The starting design is a nanobody (VHH) set against a DUF402 domain-containing protein from Bacilli. Residues are numbered sequentially along each chain, not by an antibody scheme.

Target: MVTMKYGSRSDWKRILERRYIESFVEEKSFKGHLTLLQMLKVTEPLHVTYGNTSLCIVDDGYYWMQYFPEKGHYSVTTMLDSEGHIIQWYIDICLRVGYNPDKGPWLDDLILDIVVLPDGQLIELDVDEFMIAKSENLLSESEVELATHEFNRLIEEISQQRFSLLTETARHFEELKKKLTSS

Starting design: DVQLVESGGGLVNPGGSLRLSCAASGRNFSSYSMGWFRQAPGKEREFVVAIDSRGIILDAVSLEGRFTISRDNAKNTVYLQINSLRPEDTAVYYCASARGLGLFSDNTGDKYDYWGQGTLVTVSS

Backbone model:
């Protein structure tokens, strides 16, 4: 079973005050919707721990900027602190993205995920959960094949430093931040 | 269908430690995200810490390391080690589980499908 995820995080009770903006981007490296969520006030921070590495990914003033490409089978969420420093890139593998006029862009999550840290470390988030969904027929054969192919392709591109979207993140963030504060 | 049973609560002195256990029944324990919540008297239930199927940990509490979650998939059990206990840690502690909960979800209680009955931890003042 896949779950639709929206860039606005409108269902998050943790976020007490927010600013949110959507933009449509058409550039060589990316064509699609790009969202910026600023979490002005939250009930409490949220930390993630990968082995020995611990990161704060939600706190007052933090930003989540999300790419919804028109082509391909992924979405990228850039998580930034209140000063605009990149904490991590989180990549969802998805069946497709779409757009809802009231709720904004969304994705159909296919379970597999990739995390990239600013130092270049790559963390694959997959395997037991995806394999169980496969064995319980929660994903079709074509969905399994698509997710696996896209996951492996992205891992290779990131490892070879050929996934140029990540290098554009700082520029896109500054552009969207200007729009967020000027409205 | 999953059933969760917590144990290990009790009365402890400040500065002490407790290890809470959550025994799960049902198929595919290893695929579930498991979380601990607590509810102090007169307060709303709050998120403490969670561990997903891969062992990745999400928590809402300081990096001081007083609360440590772990899981043993062979025993279908999740543990919460609470060290350096303080009177403000007095609460009923609940184990909860979710299937399909994404890594970076809100982790509020409404995202968890199955809940235990709770185990009371009392830290004397």
């Amino acid at each position: 079973m896949v779950t639709m995820k929206y860039g606005s995080r409108s269902d998050w009770k943790r976020i007490l005050e927010r600013r949110y903006i959507e933009s449509f981007v058409e550039e060589k490296s990316f064509k699609g919707h790009l969202t910026l969520l600023q979490m002005l006030k939250v009930t409490e921070p949220l930390h993630v721990t990968y082995g020995n590495t611990s990161l704060c990914i939600v706190d007052d003033g933090y930003y989540w900027m999300q790419y919804f490409p028109e082509k391909g089978h992924y979405s990228v969420t850039t998580m930034l602190d209140s000063e605009g420093h990149i904490i991590q890139w989180y990549i969802d593998i998805c069946l497709r993205v779409g757009y809802n006029p009231d709720k904004g862009p969304w994705l159909d999550d296919l379970i597999l995920d990739i995390v990239v840290l600013p130092d270049g470390q790559l963390i694959e988030l997959d395997v037991d959960e995806f394999m169980i969904a496969k064995s319980e027929n929660l994903l079709s054969e074509s969905e399994v094949e698509l997710a696996t192919h896209e996951f492996n392709r992205l891992i290779e591109e990131i490892s070879q430093q050929r996934f140029s979207l990540l290098t554009e993140t700082a520029r896109h963030f500054e552009e969207l931040k200007k729009k967020l504060t000027s409205s | 269908d999953v059933q969760l049973v917590e144990s290990g609560g009790g009365l402890v002195n400040p500065g002490g430690s407790l290890r809470l256990s959550c025994a799960a029944s049902g198929r595919n324990f290893s695929s579930y995200s498991m979380g601990w919540f607590r509810q102090a008297p007169g307060k709303e239930r709050e998120f403490v810490v969670a561990i997903d199927s891969r062992g990745i940990i999400l928590d809402a509490v300081s990096l001081e390391g007083r609360f440590t979650i772990s899981r043993d998939n062979a025993k279908n059990t999740v543990y919460l080690q609470i060290n350096s206990l303080r009177p403000e840690d007095t609460a009923v502690y609940y184990c909860a589980s979710a299937r399909g909960l994404g890594l970076f979800s809100d982790n509020t209680g409404d995202k968890y499908d199955y809940w235990g009955q709770g185990t009371l931890v009392t830290v004397s003042s």

All structures and binding effects described here are computed, and measurements could tell a different story.

The binder's CDR2 runs alongside a target strand, with I57 and D59 forming backbone hydrogen bonds to target T49 and H47, and I56 and L58 covering nearby side chains. In CDR3, F104 lies among the target's V48, I57, W64, M79 and Y90, while D106, D110 and K111 meet the charged target loop from D11 to R14. On a target helix, binder S31 rests against I132, and binder N28 and R99 reach E136.

Each variant is compared with the template, the best design so far, which at first is the starting design.

## Variant 1: S53->R

The replacement S53->R in CDR2 leaves the modelled interaction about as strong as before. The serine only grazes target E129, whereas the arginine lies against D128. A positive side chain might seem ideal beside these acidic residues, but no salt bridge appears. Elsewhere, binder N28 loses its hydrogen bond to E136 and binder K111 its salt bridge to D11. The template keeps S53.

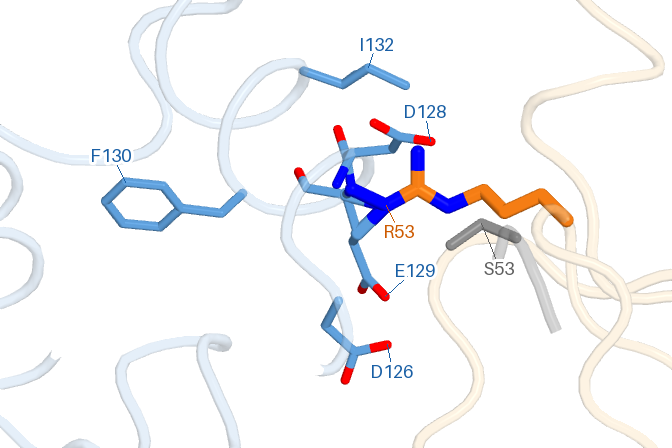
S53->R near target D128 and E129, with the old side chain in gray, the new one in orange and target residues in blue. These views use one predicted model apiece and draw its polar contacts as dashes; only those that persist from model to model count as bonds in the text.

## Variant 2: D106->F

For D106->F in CDR3, the predicted effect is strongly negative. The aspartate rests against target W12, hydrogen-bonds to the backbone of K13 and R14, and forms a salt bridge with R14. Phenylalanine has neither the charge nor the polar atoms for these side-chain bonds, which probably explains why the variant cannot be placed reliably on the target. D106 stays.

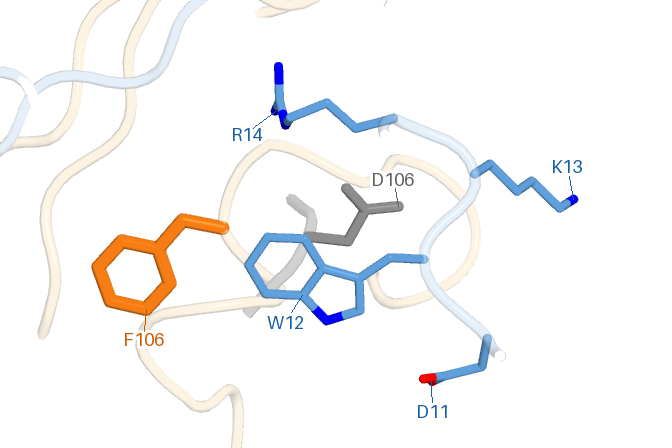
D106->F beside target D11, W12, K13 and R14, with the variant laid onto the template's pose.

## Variant 3: N28->L

N28->L in CDR1 is computed to be neutral. The asparagine's hydrogen bond to target E136 gives way to a glancing contact from the leucine, and binder D106 loses the bond from its backbone to R14. The hydrogen bond to E136 therefore seems dispensable, though leucine offers no advantage and is not adopted.

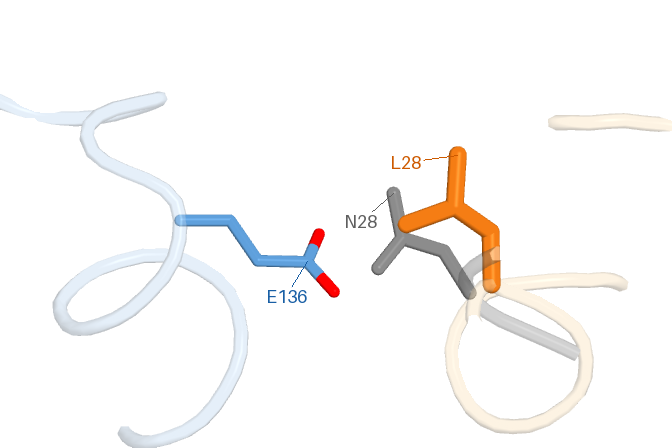
N28->L near target E136, with the template laid onto the variant's pose.

## Variant 4: S31->T

With S31->T, also in CDR1, predicted binding is essentially unchanged. Both residues sit against I132 on the target helix. Threonine retains the hydroxyl and adds a methyl group, which is accommodated but finds no new partner. The template keeps serine.

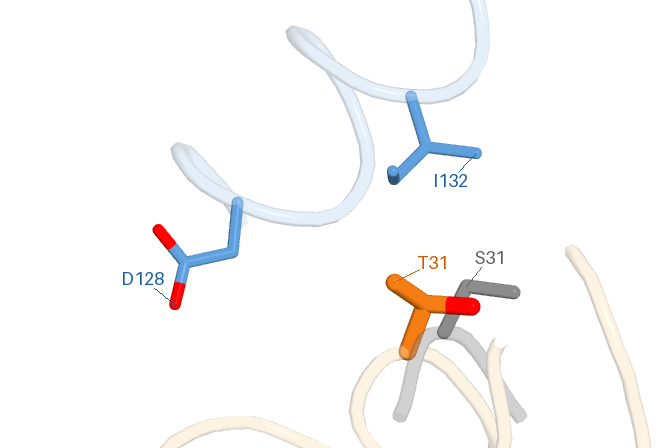
S31->T beside target D128 and I132.

## Variant 5: L58->K

The modelled interaction gets much weaker with L58->K in CDR2. The leucine covers target L46 and V48 and lies between the binder residues that pair with the target strand. The lysine variant has no dependable pose, so its contacts cannot be read. A likely cause is that a charged side chain is a poor partner for this nonpolar surface. L58 is retained.

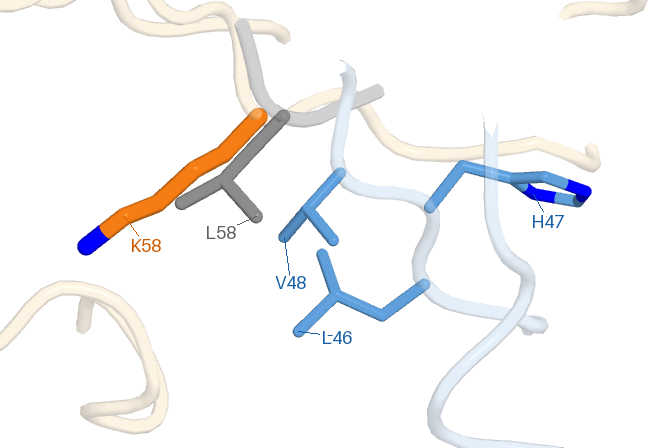
L58->K next to target L46, H47 and V48.

## Variant 6: I56->L

I56->L in CDR2 is computed to be unfavorable. The isoleucine contacts target Y50, and the leucine reaches both Y50 and V48, so the local contacts do not explain the decline. Farther away, however, binder D110 and K111 lose their salt bridges to K13 and D11. Moving the side-chain branch may subtly change how the binder sits. The template keeps I56.

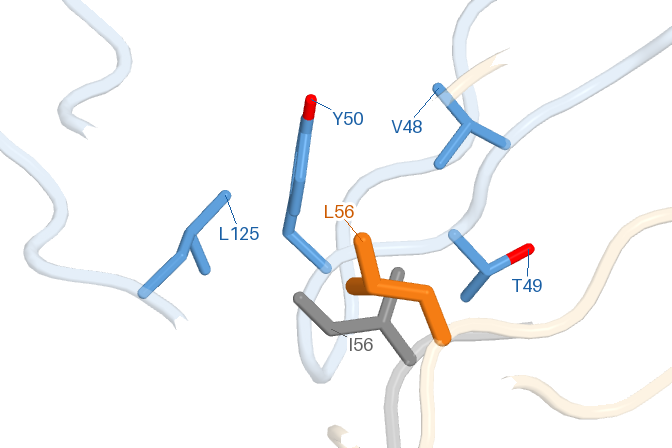
I56->L among target V48, T49, Y50 and L125.

## Variant 7: L58->N

L58->N in CDR2 has a large negative predicted effect. The template's leucine lies against target L46 and V48, and with asparagine the complex has no well-defined arrangement. Asparagine is uncharged and near leucine in size, so lysine's charge and length cannot be the whole story at this position. Both replacements remove a nonpolar contact, which is the more plausible explanation. Leucine remains.

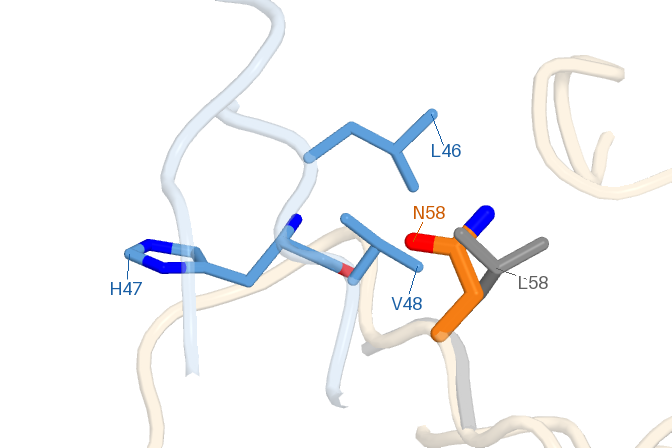
L58->N beside target L46, H47 and V48, with the variant laid onto the template's pose.

## Variant 8: L103->F

The modelled interaction gets stronger with L103->F in CDR3. The leucine touches target L125, yet the phenylalanine holds no consistent contact with the target. Binder S31 also leaves I132, and binder D110 loses its salt bridge to K13. The contacts do not account for the gain, although an effect on the shape of CDR3 is conceivable. This variant becomes the template.

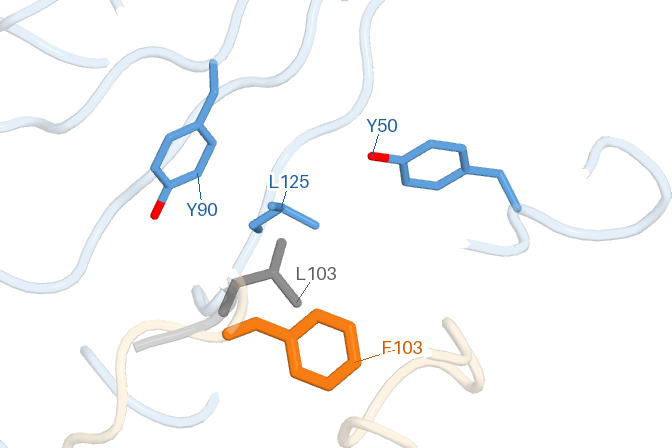
L103->F with target Y50, Y90 and L125.

## Variant 9: D106->W

On the new template, D106->W in CDR3 is computed to be highly unfavorable. The aspartate lies against target W12 and R14, with hydrogen bonds to the loop's backbone and a salt bridge to R14. Tryptophan, like phenylalanine, leaves the pose uncertain. Both results suggest that a bulky ring cannot stand in for a small acidic group here, though they do not separate the added size from the lost charge. D106 is kept.

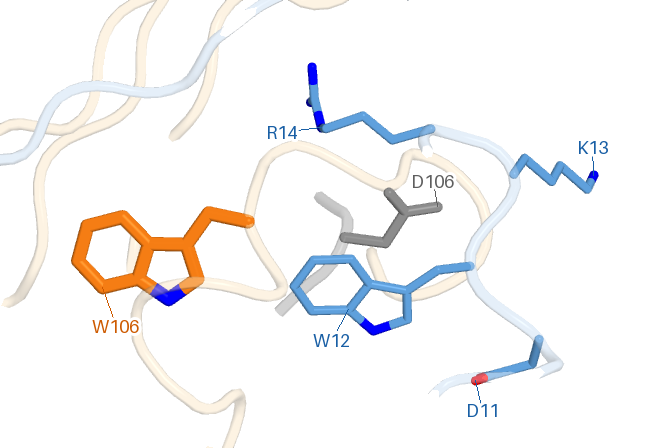
D106->W beside target D11, W12, K13 and R14, with the variant laid onto the template's pose.

## Variant 10: D52->N

The predicted effect of D52->N in CDR2 is positive. The aspartate sits close to target D126, placing like charges together. Asparagine has nearly the same shape but is neutral and can donate a hydrogen bond, which it now does to D126. Turning a repulsion into an attraction is the likely source of the gain.

The pose also shifts. Binder S31 and Y32 settle against target I132, and Y32 hydrogen-bonds to E136, while binder L58, V61 and F104 lose contact with target V48, P45 and I57, respectively. N52 joins F103 in the template.

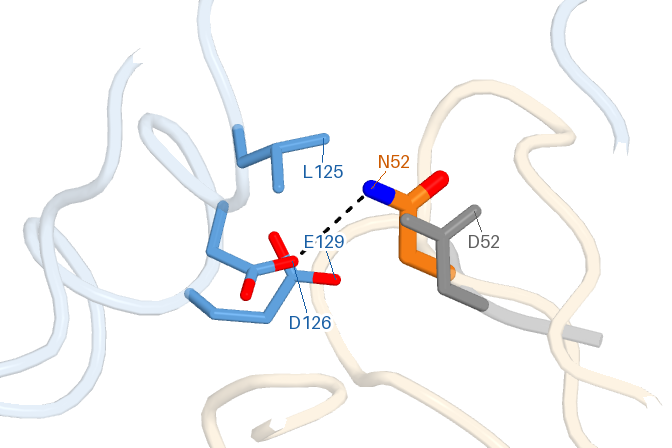
D52->N near target L125, D126 and E129.

## Variant 11: T108->N

T108->N in CDR3 is computed to be favorable. The threonine has no lasting contact with the target, and the asparagine merely brushes K13. The larger changes are nearby: binder F104 gains contact with target W64 and M79, and binder N107 hydrogen-bonds to the backbone of D11. The benefit thus appears indirect, perhaps because asparagine allows a loop shape that seats these neighbors better. N108 is carried forward.

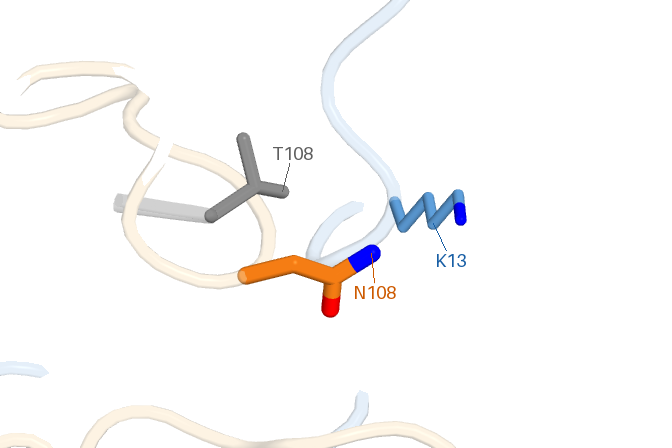
T108->N near target K13.

## Variant 12: N107->D

Predicted binding hardly changes with N107->D in CDR3. The asparagine hydrogen-bonds to the backbone of target D11 and K13 and rests against W12 and K13. The aspartate gives up those backbone bonds, instead hydrogen-bonding to W12, lying against W12 and R14, and forming a salt bridge with R14. The two sets of interactions appear to be worth about the same, and the template keeps N107.

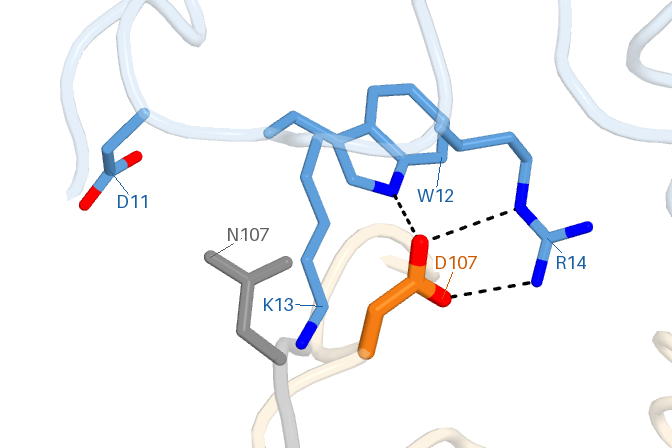
N107->D beside target D11, W12, K13 and R14.

## Variant 13: S105->I

S105->I in CDR3 makes the modelled interaction neither appreciably stronger nor weaker. The serine touches target W12. The isoleucine reaches target L46, and its backbone hydrogen-bonds to W12 and R14, while binder D106 regains contact with W12 and the K13 backbone. Against this, binder F104 loses M79 and Y90, and the binder's framework residue E44 loses a salt bridge to K13. Gains and losses seem to cancel, so S105 stays.

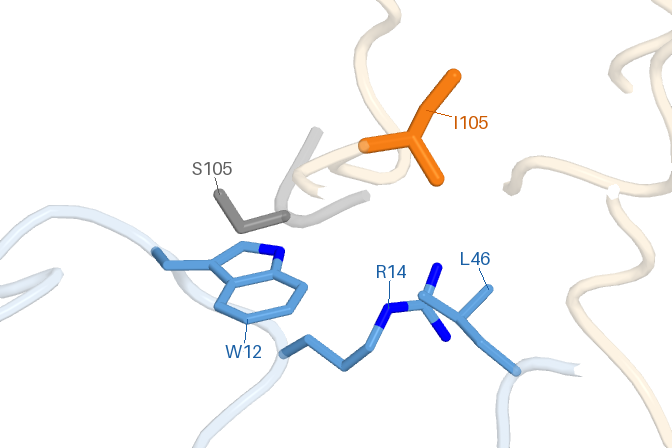
S105->I near target W12, R14 and L46, with the template laid onto the variant's pose.

## Variant 14: Y32->T

The predicted effect of Y32->T in CDR1 is negligible. The tyrosine lies against target I132 and hydrogen-bonds to E136, whereas the shorter threonine only skims E129. Binder R99 also loses contact with A133. Binder N28 picks up a hydrogen bond to E136, however, which may partly compensate. The template retains Y32.

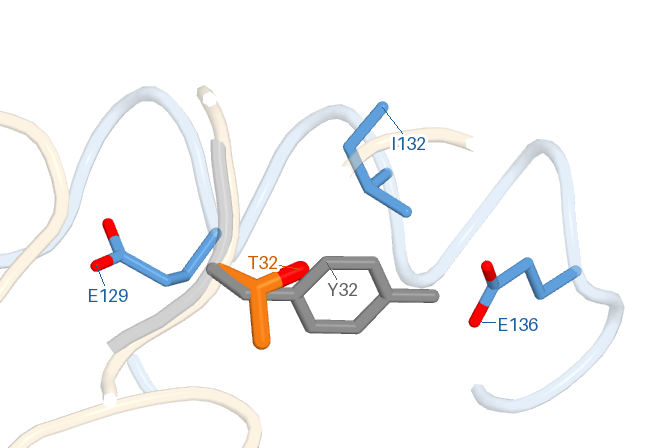
Y32->T beside target E129, I132 and E136.

## Variant 15: L58->N

Made on the present template, L58->N in CDR2 weakens the modelled interaction sharply. The leucine now contacts only target L46, yet asparagine again leaves the binder without a trustworthy pose. Even this reduced nonpolar contact seems important, possibly because it supports the adjacent strand pairing. L58 is kept.

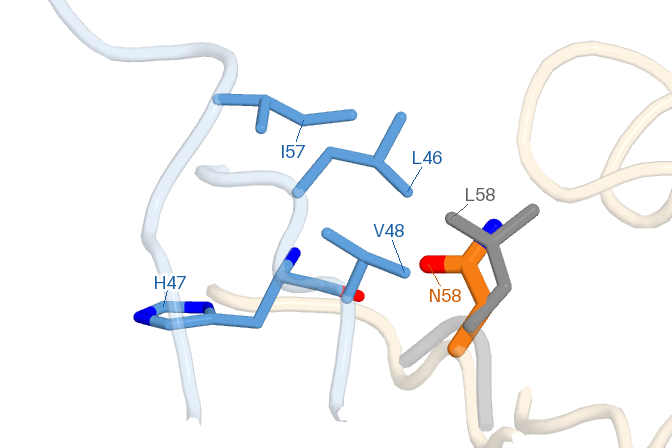
L58->N near target L46, H47, V48 and I57, with the variant laid onto the template's pose.

## The resulting design

The best design overall carries D52->N/L103->F/T108->N. Its predicted binding is far better than that of the starting design, and its interface is modelled with confidence.

Final design: DVQLVESGGGLVNPGGSLRLSCAASGRNFSSYSMGWFRQAPGKEREFVVAINSRGIILDAVSLEGRFTISRDNAKNTVYLQINSLRPEDTAVYYCASARGLGFFSDNNGDKYDYWGQGTLVTVSS

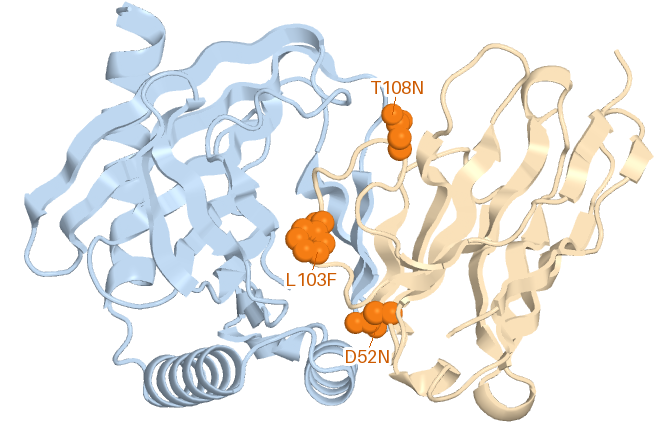
The whole final complex, with the target in pale blue, the binder in pale orange and the side chains that differ from the start as orange spheres.

## What the predictions favor

Along the target strand from L46 to Y50, the predictions favor backbone pairing through binder I57 and D59, flanked by nonpolar side chains. Position 58 needs leucine over either lysine or asparagine, and position 56 prefers isoleucine to leucine. In CDR3, F104 fills the hydrophobic site formed by target I57, W64, M79 and Y90, although no variant tests its replacement.

The acidic target surface around D126, D128, E129 and E136 suits hydrogen-bond donors: binder N52, S53, S33 and Y32, supported by salt bridges from R54 and R99. A negative charge at position 52 is best avoided, while an extra positive one at 53 brings no predicted gain. CDR1 tolerates the replacements tried at 28, 31 and 32.

Near the target loop from D11 to R14, small polar residues fare well, with asparagine or aspartate serving at binder position 107. Large aromatic residues at 106 are strongly disfavored in the templates tested, even though D106 is not among the final design's main contacts. Finally, the predictions favor phenylalanine at 103 and asparagine at 108, which hardly touch the target and may act by shaping CDR3.